# Reading a Nanobody Interface on an Archaeal Metalloenzyme Domain

The target is a metalloenzyme domain-containing protein from an unclassified member of the Candidatus Bathyarchaeota, a group of archaea. The sequence used here may be a single domain of it. The binder is a nanobody of 113 residues. Every structure and outcome below was computed, not measured at the bench, so whether any of these designs binds in reality is unknown.

Target sequence: MPDMRCVAPTVSRALGVRPPSSSERGPHRELVSSLKATERLVVVVVDAFGYSTWKAVEGLTPRFNALQAVHCAFIDSVMPTITPVNFATMLTGASPVNHGITNREQPLALETVFHVLRGEGMASATAARAMSSLGILISPHADRPGIAASNTDDDVTGIALRALEGEASLLWVQLLDVDDAGHAHGPLSREGHDAASRADSNLGKILESAHRGGYSAIVLADHGQHTVEKDGRVQGTHGTDMPQDMVVPLAWANNDELGGIG

Starting nanobody sequence: DVQLVESGGGLVQPGGSLRLSCAASESDFSLYAYAWYRQGPGEQRELVAVILVNGVTAYADSVKGRFTISRDNAKNMVYLLMSNLRPEDTAVYYCNRGQNGPWGQGTQVTVSS

The predicted pose of the binder on its target:
Amino acid sequence: MPDMRCVAPTVSRALGVRPPSSSERGPHRELVSSLKATERLVVVVVDAFGYSTWKAVEGLTPRFNALQAVHCAFIDSVMPTITPVNFATMLTGASPVNHGITNREQPLALETVFHVLRGEGMASATAARAMSSLGILISPHADRPGIAASNTDDDVTGIALRALEGEASLLWVQLLDVDDAGHAHGPLSREGHDAASRADSNLGKILESAHRGGYSAIVLADHGQHTVEKDGRVQGTHGTDMPQDMVVPLAWANNDELGGIG
Amino acid sequence: DVQLVESGGGLVQPGGSLRLSCAASESDFSLYAYAWYRQGPGEQRELVAVILVNGVTAYADSVKGRFTISRDNAKNMVYLLMSNLRPEDTAVYYCNRGQNGPWGQGTQVTVSS
Repeated sequence: MPDMRCVAPTVSRALGVRPPSSSERGPHRELVSSLKATERLVVVVVDAFGYSTWKAVEGLTPRFNALQAVHCAFIDSVMPTITPVNFATMLTGASPVNHGITNREQPLALETVFHVLRGEGMASATAARAMSSLGILISPHADRPGIAASNTDDDVTGIALRALEGEASLLWVQLLDVDDAGHAHGPLSREGHDAASRADSNLGKILESAHRGGYSAIVLADHGQHTVEKDGRVQGTHGTDMPQDMVVPLAWANNDELGGIG
Repeated sequence: DVQLVESGGGLVQPGGSLRLSCAASESDFSLYAYAWYRQGPGEQRELVAVILVNGVTAYADSVKGRFTISRDNAKNMVYLLMSNLRPEDTAVYYCNRGQNGPWGQGTQVTVSS
């Protein structure tokens, strides 16, 4: 099974640029065979929305399901299955041992897909919460970083919608409601279900705006999450090689395939 | 261990200004992002402003246009310039690299007539 190391070279191929210099794997074969070369691409990461969580809440995510029905696959996270490690791998194509990132506060020194795009005169953008891996670790490397100081995905979605009206060749988005609710209450909790529904609604807005803006789309998670119990309270965690943490859905669509998913 | 020490708080009238300072004791200061948080009476701690390593900033909607975060890498300092202060800005203010501590003592800002 392909893992997060395929994401950077996949994005590079779709945008017609070389992969980052530390990239260790080829692009995702099914994805690059069906996603046409494009000048505009949005990547949406639904943080912690692993395969197991998606199947448990599938009745609440009609927009994600509709996208999955167009083109889909599964990929593995890289270990440890935590956000900063997987974002560093996603943007560089490098394994954890080669990029050395263990937390979101560390500076990322390797070439990212954003650096490659800049070398070609192409702009990159982000939409993230300020205190997130996409916000702190990755956004300093984008030409048009969009970071929000709020702890809501609604504000991140607003930043994403404005970026999709602009000229960036690549937009990277991180939605965190699923991960937050999962940590606090468990991924399969009522709060986890509600968060999945909110994430799907925000995804729908992003995909509709992407369609209007001429963007093709890739949607994935960085890792999954599993339920734990501590002191009689149900919570969630990740960071292990359990299938619930490792296996994530990957869905994509050409711009002309996005109509009616929003 | 990183030690972050907040200062510059005090009692101020509505519409007034204060500048908060955060002194960091770490050698790699210029490689990190920093943020100001606040915690009002009976409230949860909330993010107020952030400054990234490359100087990009973001602000909570409640303070945008009134507060300015800045950094001085040569002095290992982070600042929060607060203008047009309102009673709802009353809180203990903390600086930090992360959302979950460790937290210092903070510095109290009280906005009252």

Both chains are numbered sequentially from the first residue shown, so the nanobody numbers will not match standard antibody schemes.

## The site and the starting contacts

The target's site combines a charged loop with a greasier surface. The loop holds Asn103, Arg104, Glu105 and Pro107. Nearby lie Ala130 and Met131, the helix residues Gly135, Ile136, Ser139 and Pro140, and the strand residues Pro145 and Ile147, with Ala149 beside them.

In the starting model, the nanobody's CDR1 and CDR3 met the charged loop. Leu31 packed against target Pro107, Tyr32 packed against target Glu105, and Arg97 formed a salt bridge with that same glutamate. CDR2 covered the greasier part: Val50 sat on Ala130 and Met131, Leu52 on Pro140 and Ile147, Val56 on Pro145 and Ile147, and Ala58 on Ile147. Asn54 packed on Pro140 and also hydrogen-bonded to its backbone. Ala35 and the framework residue Leu47 reached Met131, and Leu47 touched Ala149 as well. One feature looked awkward: framework Asp61 lay close to target Asp155, which carries the same negative charge.

## CDR1 and the CDR2 tip

The first round paired Tyr32Arg in CDR1 with Val53Phe in CDR2. Tyr32 had packed on target Glu105, and Val53 on target Pro140. The double replacement came out ahead in the prediction and became the current lead. Arg32 now hydrogen-bonded to the backbone of Glu105, while Phe53 still packed on Pro140. A long, positively charged side chain probably suits the neighborhood of an acidic residue, though the round cannot divide the gain between the two changes.

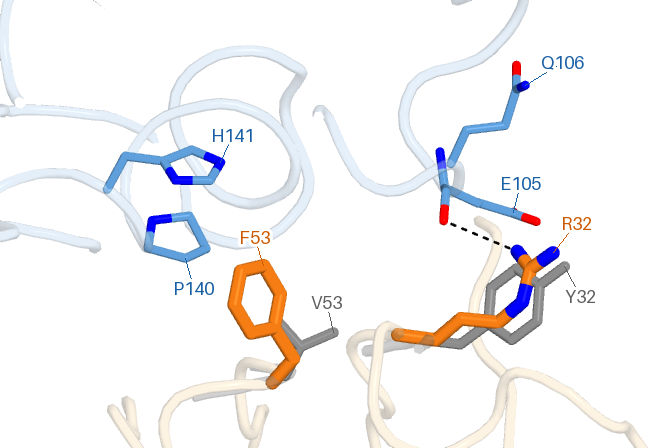
Close-up of Tyr32Arg and Val53Phe, with the old side chains in gray, the new ones in orange and target residues, including Glu105 and Pro140, in blue. Here and below, any dashes link polar atoms that lie close in one sampled model; a bond that most other predictions lack is treated as absent in the text.

The second round tried Leu52Trp and Thr57Ser, both in CDR2. Leu52 packed on target Pro140 and Ile147, and Thr57 only grazed Ile147. Predicted affinity decreased sharply, and the lead was kept. The model gave no reliable placement for the new complex, so there are no new contacts to interpret. The much larger tryptophan may not fit where leucine sat, but the two changes were not separated.

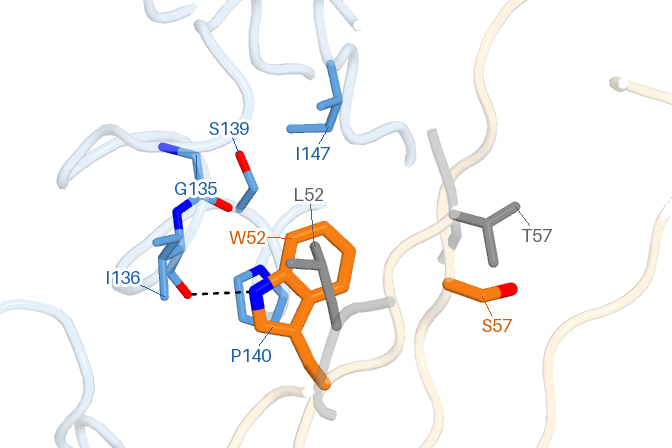
Close-up of Leu52Trp and Thr57Ser, with target residues including Ile136, Pro140 and Ile147.

## CDR3 at the charged loop

Attention then moved to CDR3, with Gln99Lys and Gly101Val. Gln99 had made only slight contact with target Arg104, and Gly101 had no lasting contact with the target. The pair was predicted to boost binding and was carried forward. Residue 99 now made a hydrogen bond to Glu105 through its own backbone, while Val101 still had no steady contact. Arg97 lost some packing against Glu105. The new bond comes from the main chain, so lysine's charge need not be the cause of the gain.

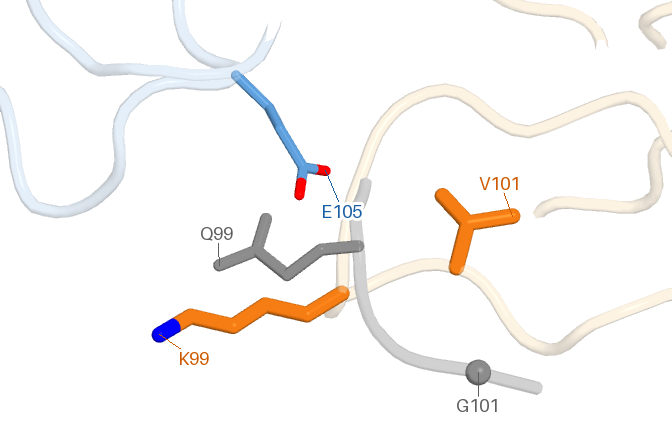
Close-up of Gln99Lys and Gly101Val, with the old binder laid onto the new pose and target Glu105 shown.

The neighboring positions came next, in Arg97His with Gly98Lys. In the current lead, Arg97 held its salt bridge with target Glu105, and Gly98 brushed the same residue. This combination came out behind in the prediction, so the lead did not change. His97 made only faint contact with Glu105 and Met131, whereas Lys98 packed on Glu105. Histidine is often uncharged and is probably a weaker partner for glutamate than arginine is; the packing by Lys98 did not make up the difference.

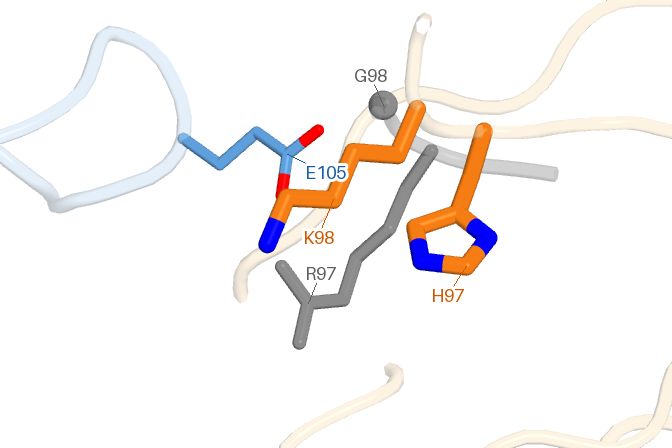
Close-up of Arg97His and Gly98Lys, with target Glu105.

## CDR2 over Pro140 and the strands

Back in CDR2, one round combined Phe53Tyr with Tyr59Lys. Phe53 packed on target Pro140, while Tyr59 made marginal contact with target Ala149. The prediction hardly moved, and the lead kept Phe53 and Tyr59. Tyr53 still packed on Pro140, and Lys59 touched Ala149 as lightly as before. Swapping one aromatic ring for another preserved the contact at 53, which fits the flat result.

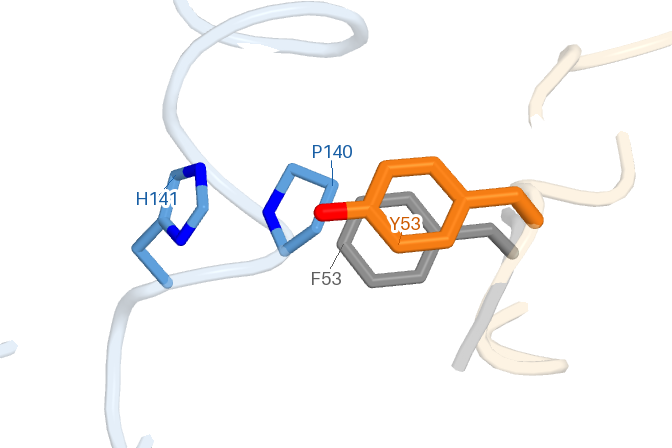
Close-up of Phe53Tyr, with target residues Pro140 and His141.

Phe53Ser then tested the same position alone, replacing the ring that packed on target Pro140 with a small polar side chain. The predicted effect was positive, and Ser53 joined the lead. It made only light contact with Pro140, but elsewhere Asn100 gained a hydrogen bond to target Glu105. Broad packing at 53 therefore appears dispensable. The contacts do not show how a change here would lead to the gain in CDR3.

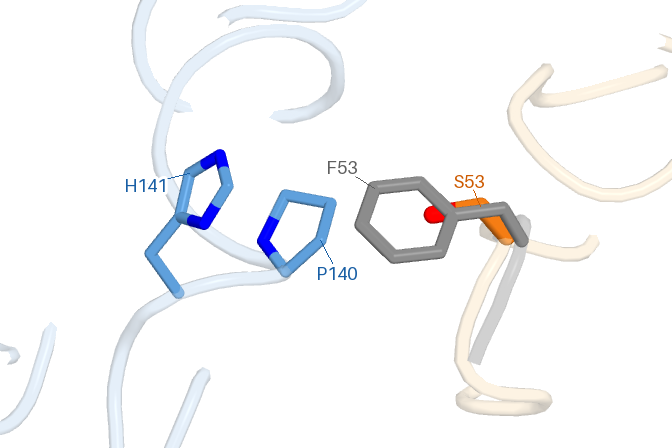
Close-up of Phe53Ser, with target residues Pro140 and His141.

Val56Ile was another single replacement, at a residue packed on target Pro145 and Ile147. It was predicted to diminish binding, and Val56 was retained. Ile56 packed on the same two residues, but hydrogen bonds to Glu105 disappeared at Arg32 and from the backbones of Lys99 and Asn100. Even a slightly larger side chain may disturb the fit here, although the local contacts alone do not explain the decline.

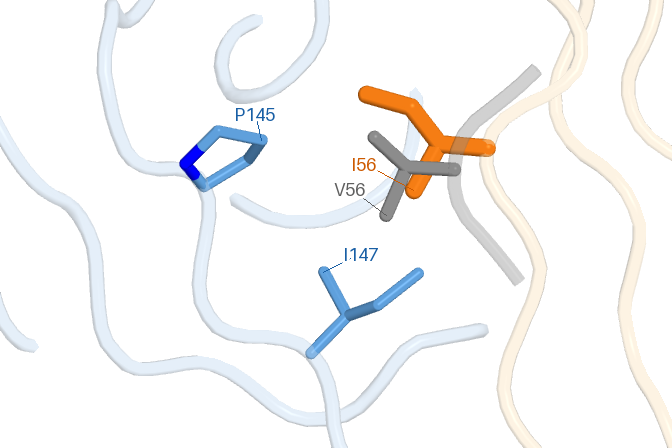
Close-up of Val56Ile, with target residues Pro145 and Ile147.

## The CDR1 base

The next pair, Leu31Val and Ala33Asp, lay in CDR1. Leu31 packed on target Pro107, and Ala33 on target Ile136. Predicted affinity fell by a wide margin, leaving the lead as it was. The modelled pose was too uncertain to supply contacts. Placing a charged aspartate against greasy Ile136 is a plausible problem, but the change at 31 may have contributed.

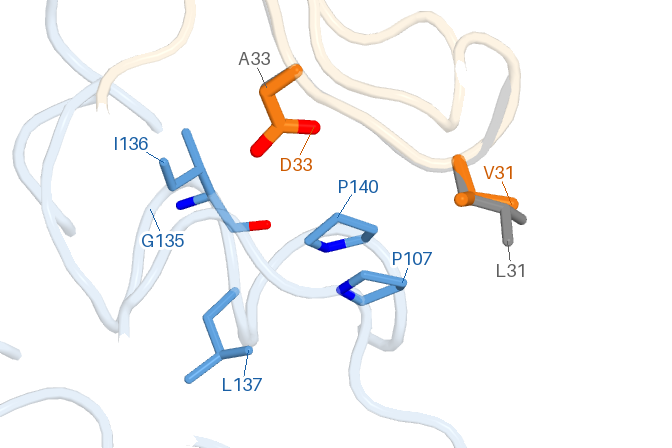
Close-up of Leu31Val and Ala33Asp, with the variant laid onto the earlier design's pose and target residues including Pro107 and Ile136.

## Asn54, Arg97 and the charged loop

Asn54His and Arg97Lys were then tried together. Asn54 packed on target Pro140 and hydrogen-bonded to its backbone; Arg97 held the salt bridge with Glu105. The pair came out far behind in the prediction and was not adopted. His54 kept the packing but lost the hydrogen bond. Lys97 only skimmed Glu105, Met131 and Ile136, and Asn100 lost its contacts with Glu105. Lysine is also positively charged, so charge alone does not seem to be enough at 97.

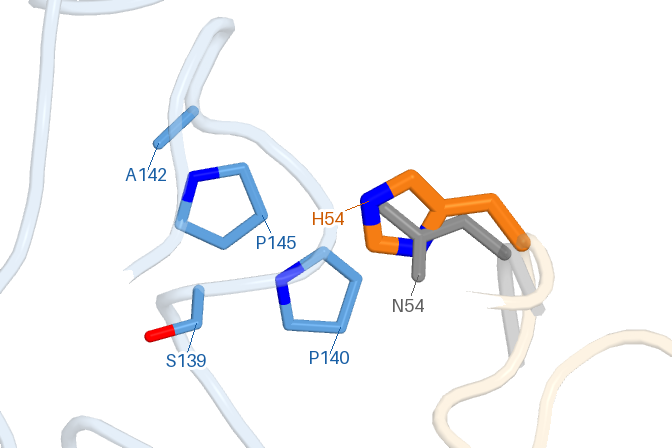
Close-up of Asn54His, with target residues including Ser139, Pro140 and Pro145.

A further round joined Gly55Asp in CDR2 to Lys99Glu in CDR3. Gly55 had no steady target contact, while Lys99 made its backbone hydrogen bond to Glu105. The pair was predicted to improve binding, and both changes entered the lead. Glu99 kept that backbone bond and added a salt bridge with target Arg104, a natural match of opposite charges. Asp55 still made no steady contact, so any contribution from it is unclear.

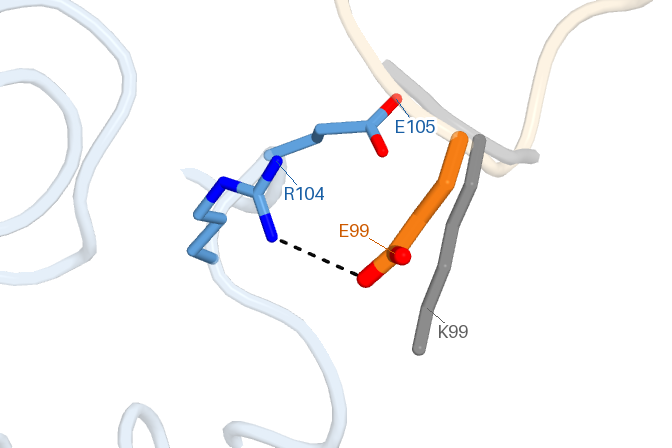
Close-up of Lys99Glu, with target residues Arg104 and Glu105.

## Hydrophobic anchors and their neighbors

Leu31Ile and Leu52Phe altered two hydrophobic contacts at once. Leu31 packed on target Pro107, and in the current lead Leu52 packed on Ile136, Pro140 and Ile147. The predicted effect was strongly negative, so both leucines stayed. No trustworthy pose emerged. Both new side chains are hydrophobic, which suggests that shape matters here as well as greasiness, without showing which change did the harm.

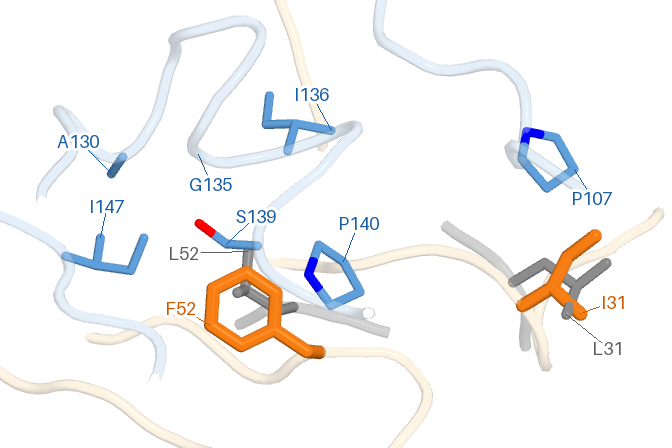
Close-up of Leu52Phe and Leu31Ile, with target residues including Pro107, Ile136, Pro140 and Ile147.

Next came Asn54Tyr with Val101Thr. Asn54 had its packing and hydrogen bond at target Pro140; Val101 touched Glu105 only lightly. Predicted binding dropped steeply, and the lead stood. Yet Tyr54 packed on Ser139, Pro140 and Pro145 and hydrogen-bonded to the backbone of Gly135. Arg32 exchanged its hydrogen bond to the Glu105 backbone for a salt bridge with that residue, and Ala58 gained packing on Ala149. Against this, Leu31 lost Pro107, Leu47 lost Met131, and Thr101 had no steady contact. The bulkier tyrosine may have shifted the fit, at a cost its own new contacts did not repay.

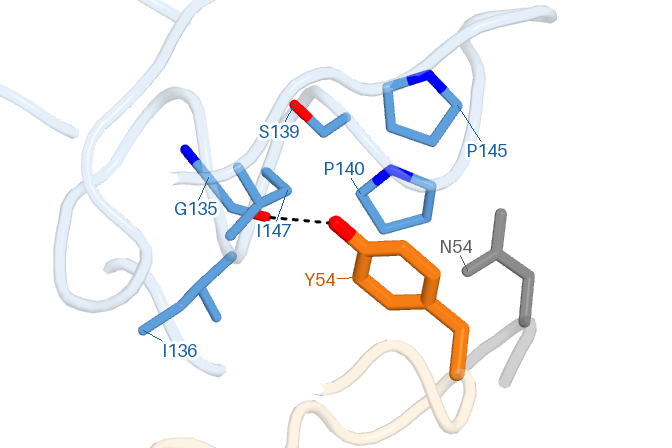
Close-up of Asn54Tyr, with target residues including Gly135, Ser139, Pro140 and Pro145.

Asn100Asp was tested by itself. Asn100 packed on target Glu105 and hydrogen-bonded to it, with a further hydrogen bond from its own backbone. The replacement was predicted to weaken binding greatly and was left out of the lead. Asp100 had no steady target contact. Arg32 lost its hydrogen bond to the Glu105 backbone, and Glu99 lost both its salt bridge and its backbone bond. Repulsion between the new negative charge and Glu105 is a likely reason.

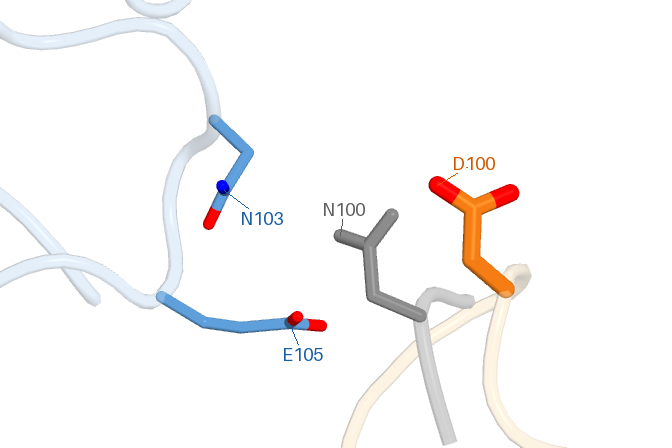
Close-up of Asn100Asp, with target residues Asn103 and Glu105.

Val50Pro and Leu52Gln changed the middle of CDR2. Val50 packed on target Ala130 and Met131, and Leu52 on Ile136, Pro140 and Ile147. This pair fell far short of the lead in the prediction, and neither change was kept. The complex could not be placed with confidence. Polar glutamine is probably a poor substitute for leucine on this greasy patch, though proline at 50 could equally have been responsible.

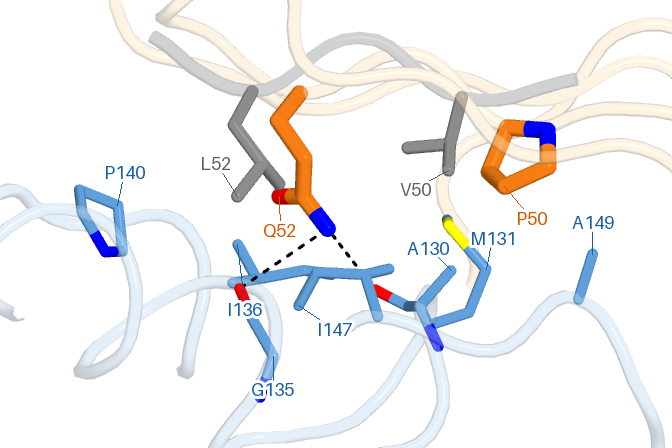
Close-up of Leu52Gln and Val50Pro, with target residues including Ala130, Met131, Pro140 and Ile147.

Ala58Leu was combined with Glu99Asp. Ala58 packed on target Ile147, while Glu99 joined Arg104 by a salt bridge and Glu105 by a backbone hydrogen bond. Predicted affinity decreased markedly, and the lead was unchanged. Again the pose was unreliable. Leucine is bulkier than alanine and aspartate shorter than glutamate, so either could have upset the fit.

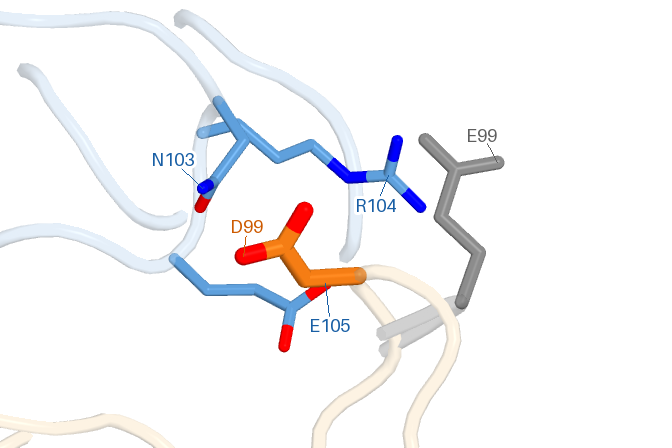
Close-up of Glu99Asp, with the variant laid onto the earlier design's pose and target residues Asn103, Arg104 and Glu105.

Val50Trp and Asn54Trp placed two large aromatic side chains in CDR2. Val50 packed on target Ala130 and Met131; Asn54 packed on Pro140 and hydrogen-bonded to its backbone. The result was a severe predicted loss, and neither was accepted. With no dependable pose, the contacts cannot explain it, but excess bulk is a reasonable suspicion.

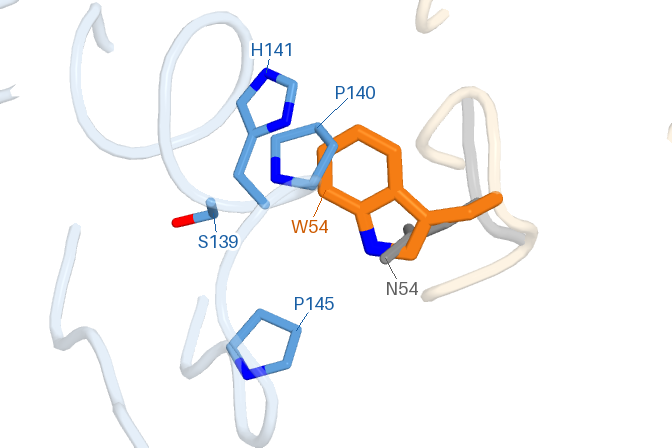
Close-up of Asn54Trp, with the variant laid onto the earlier design's pose and target residues including Ser139, Pro140 and Pro145.

## The overall best design

The best design was the lead set by Gly55Asp and Lys99Glu. It differs from the start by Tyr32Arg, Val53Ser, Gly55Asp, Gln99Glu and Gly101Val, and its predicted affinity is far higher than the starting design's.

Best nanobody sequence: DVQLVESGGGLVQPGGSLRLSCAASESDFSLRAYAWYRQGPGEQRELVAVILSNDVTAYADSVKGRFTISRDNAKNMVYLLMSNLRPEDTAVYYCNRGENVPWGQGTQVTVSS

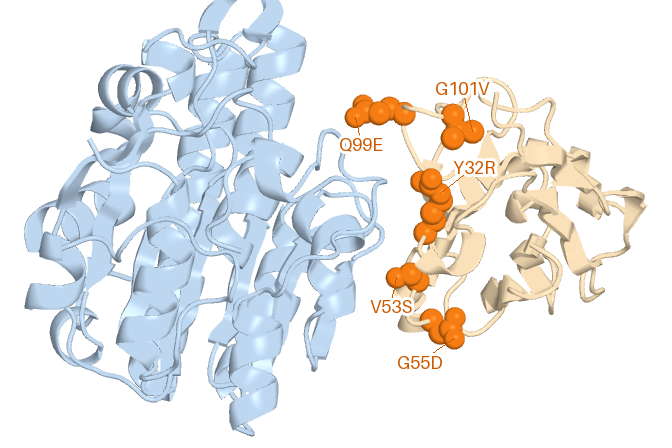
The whole final complex, with the target in pale blue, the binder in pale orange and the side chains that differ from the start shown as orange spheres.

## What this target wants from a binder

Around target Arg104 and Glu105, the predictions favor complementary charge and well-placed polar groups. Arg32 and Arg97 both engage Glu105, and Glu99 pairs with Arg104. At 97, neither histidine nor lysine matched arginine, though each was tried with a second change. Asn100 has firmer support: changing it alone to aspartate was predicted to be very costly, so added negative charge facing Glu105 is best avoided.

Over Ile136, Pro140, Pro145 and Ile147, the predictions favor compact hydrophobic side chains. Leu52 outperformed tryptophan, phenylalanine and glutamine, and Leu31, on Pro107, outperformed valine and isoleucine, always in paired tests. Val50 and Ala58 also look worth keeping, on similarly shared evidence. Val56 was tested alone, and even isoleucine was predicted to be worse.

Asn54 appears to need both modest size and its hydrogen bond to Pro140's backbone: histidine, tyrosine and tryptophan all accompanied large predicted losses, each alongside another change. Position 53 is more forgiving, and small, polar serine was favored over phenylalanine. The benefits of Asp55 and Val101 remain unresolved, as does the closeness of binder Asp61 to target Asp155, which was never tested. The broader lesson is that extra bulk or extra contacts at one position do not guarantee a better predicted interface; the fit of the whole surface counts.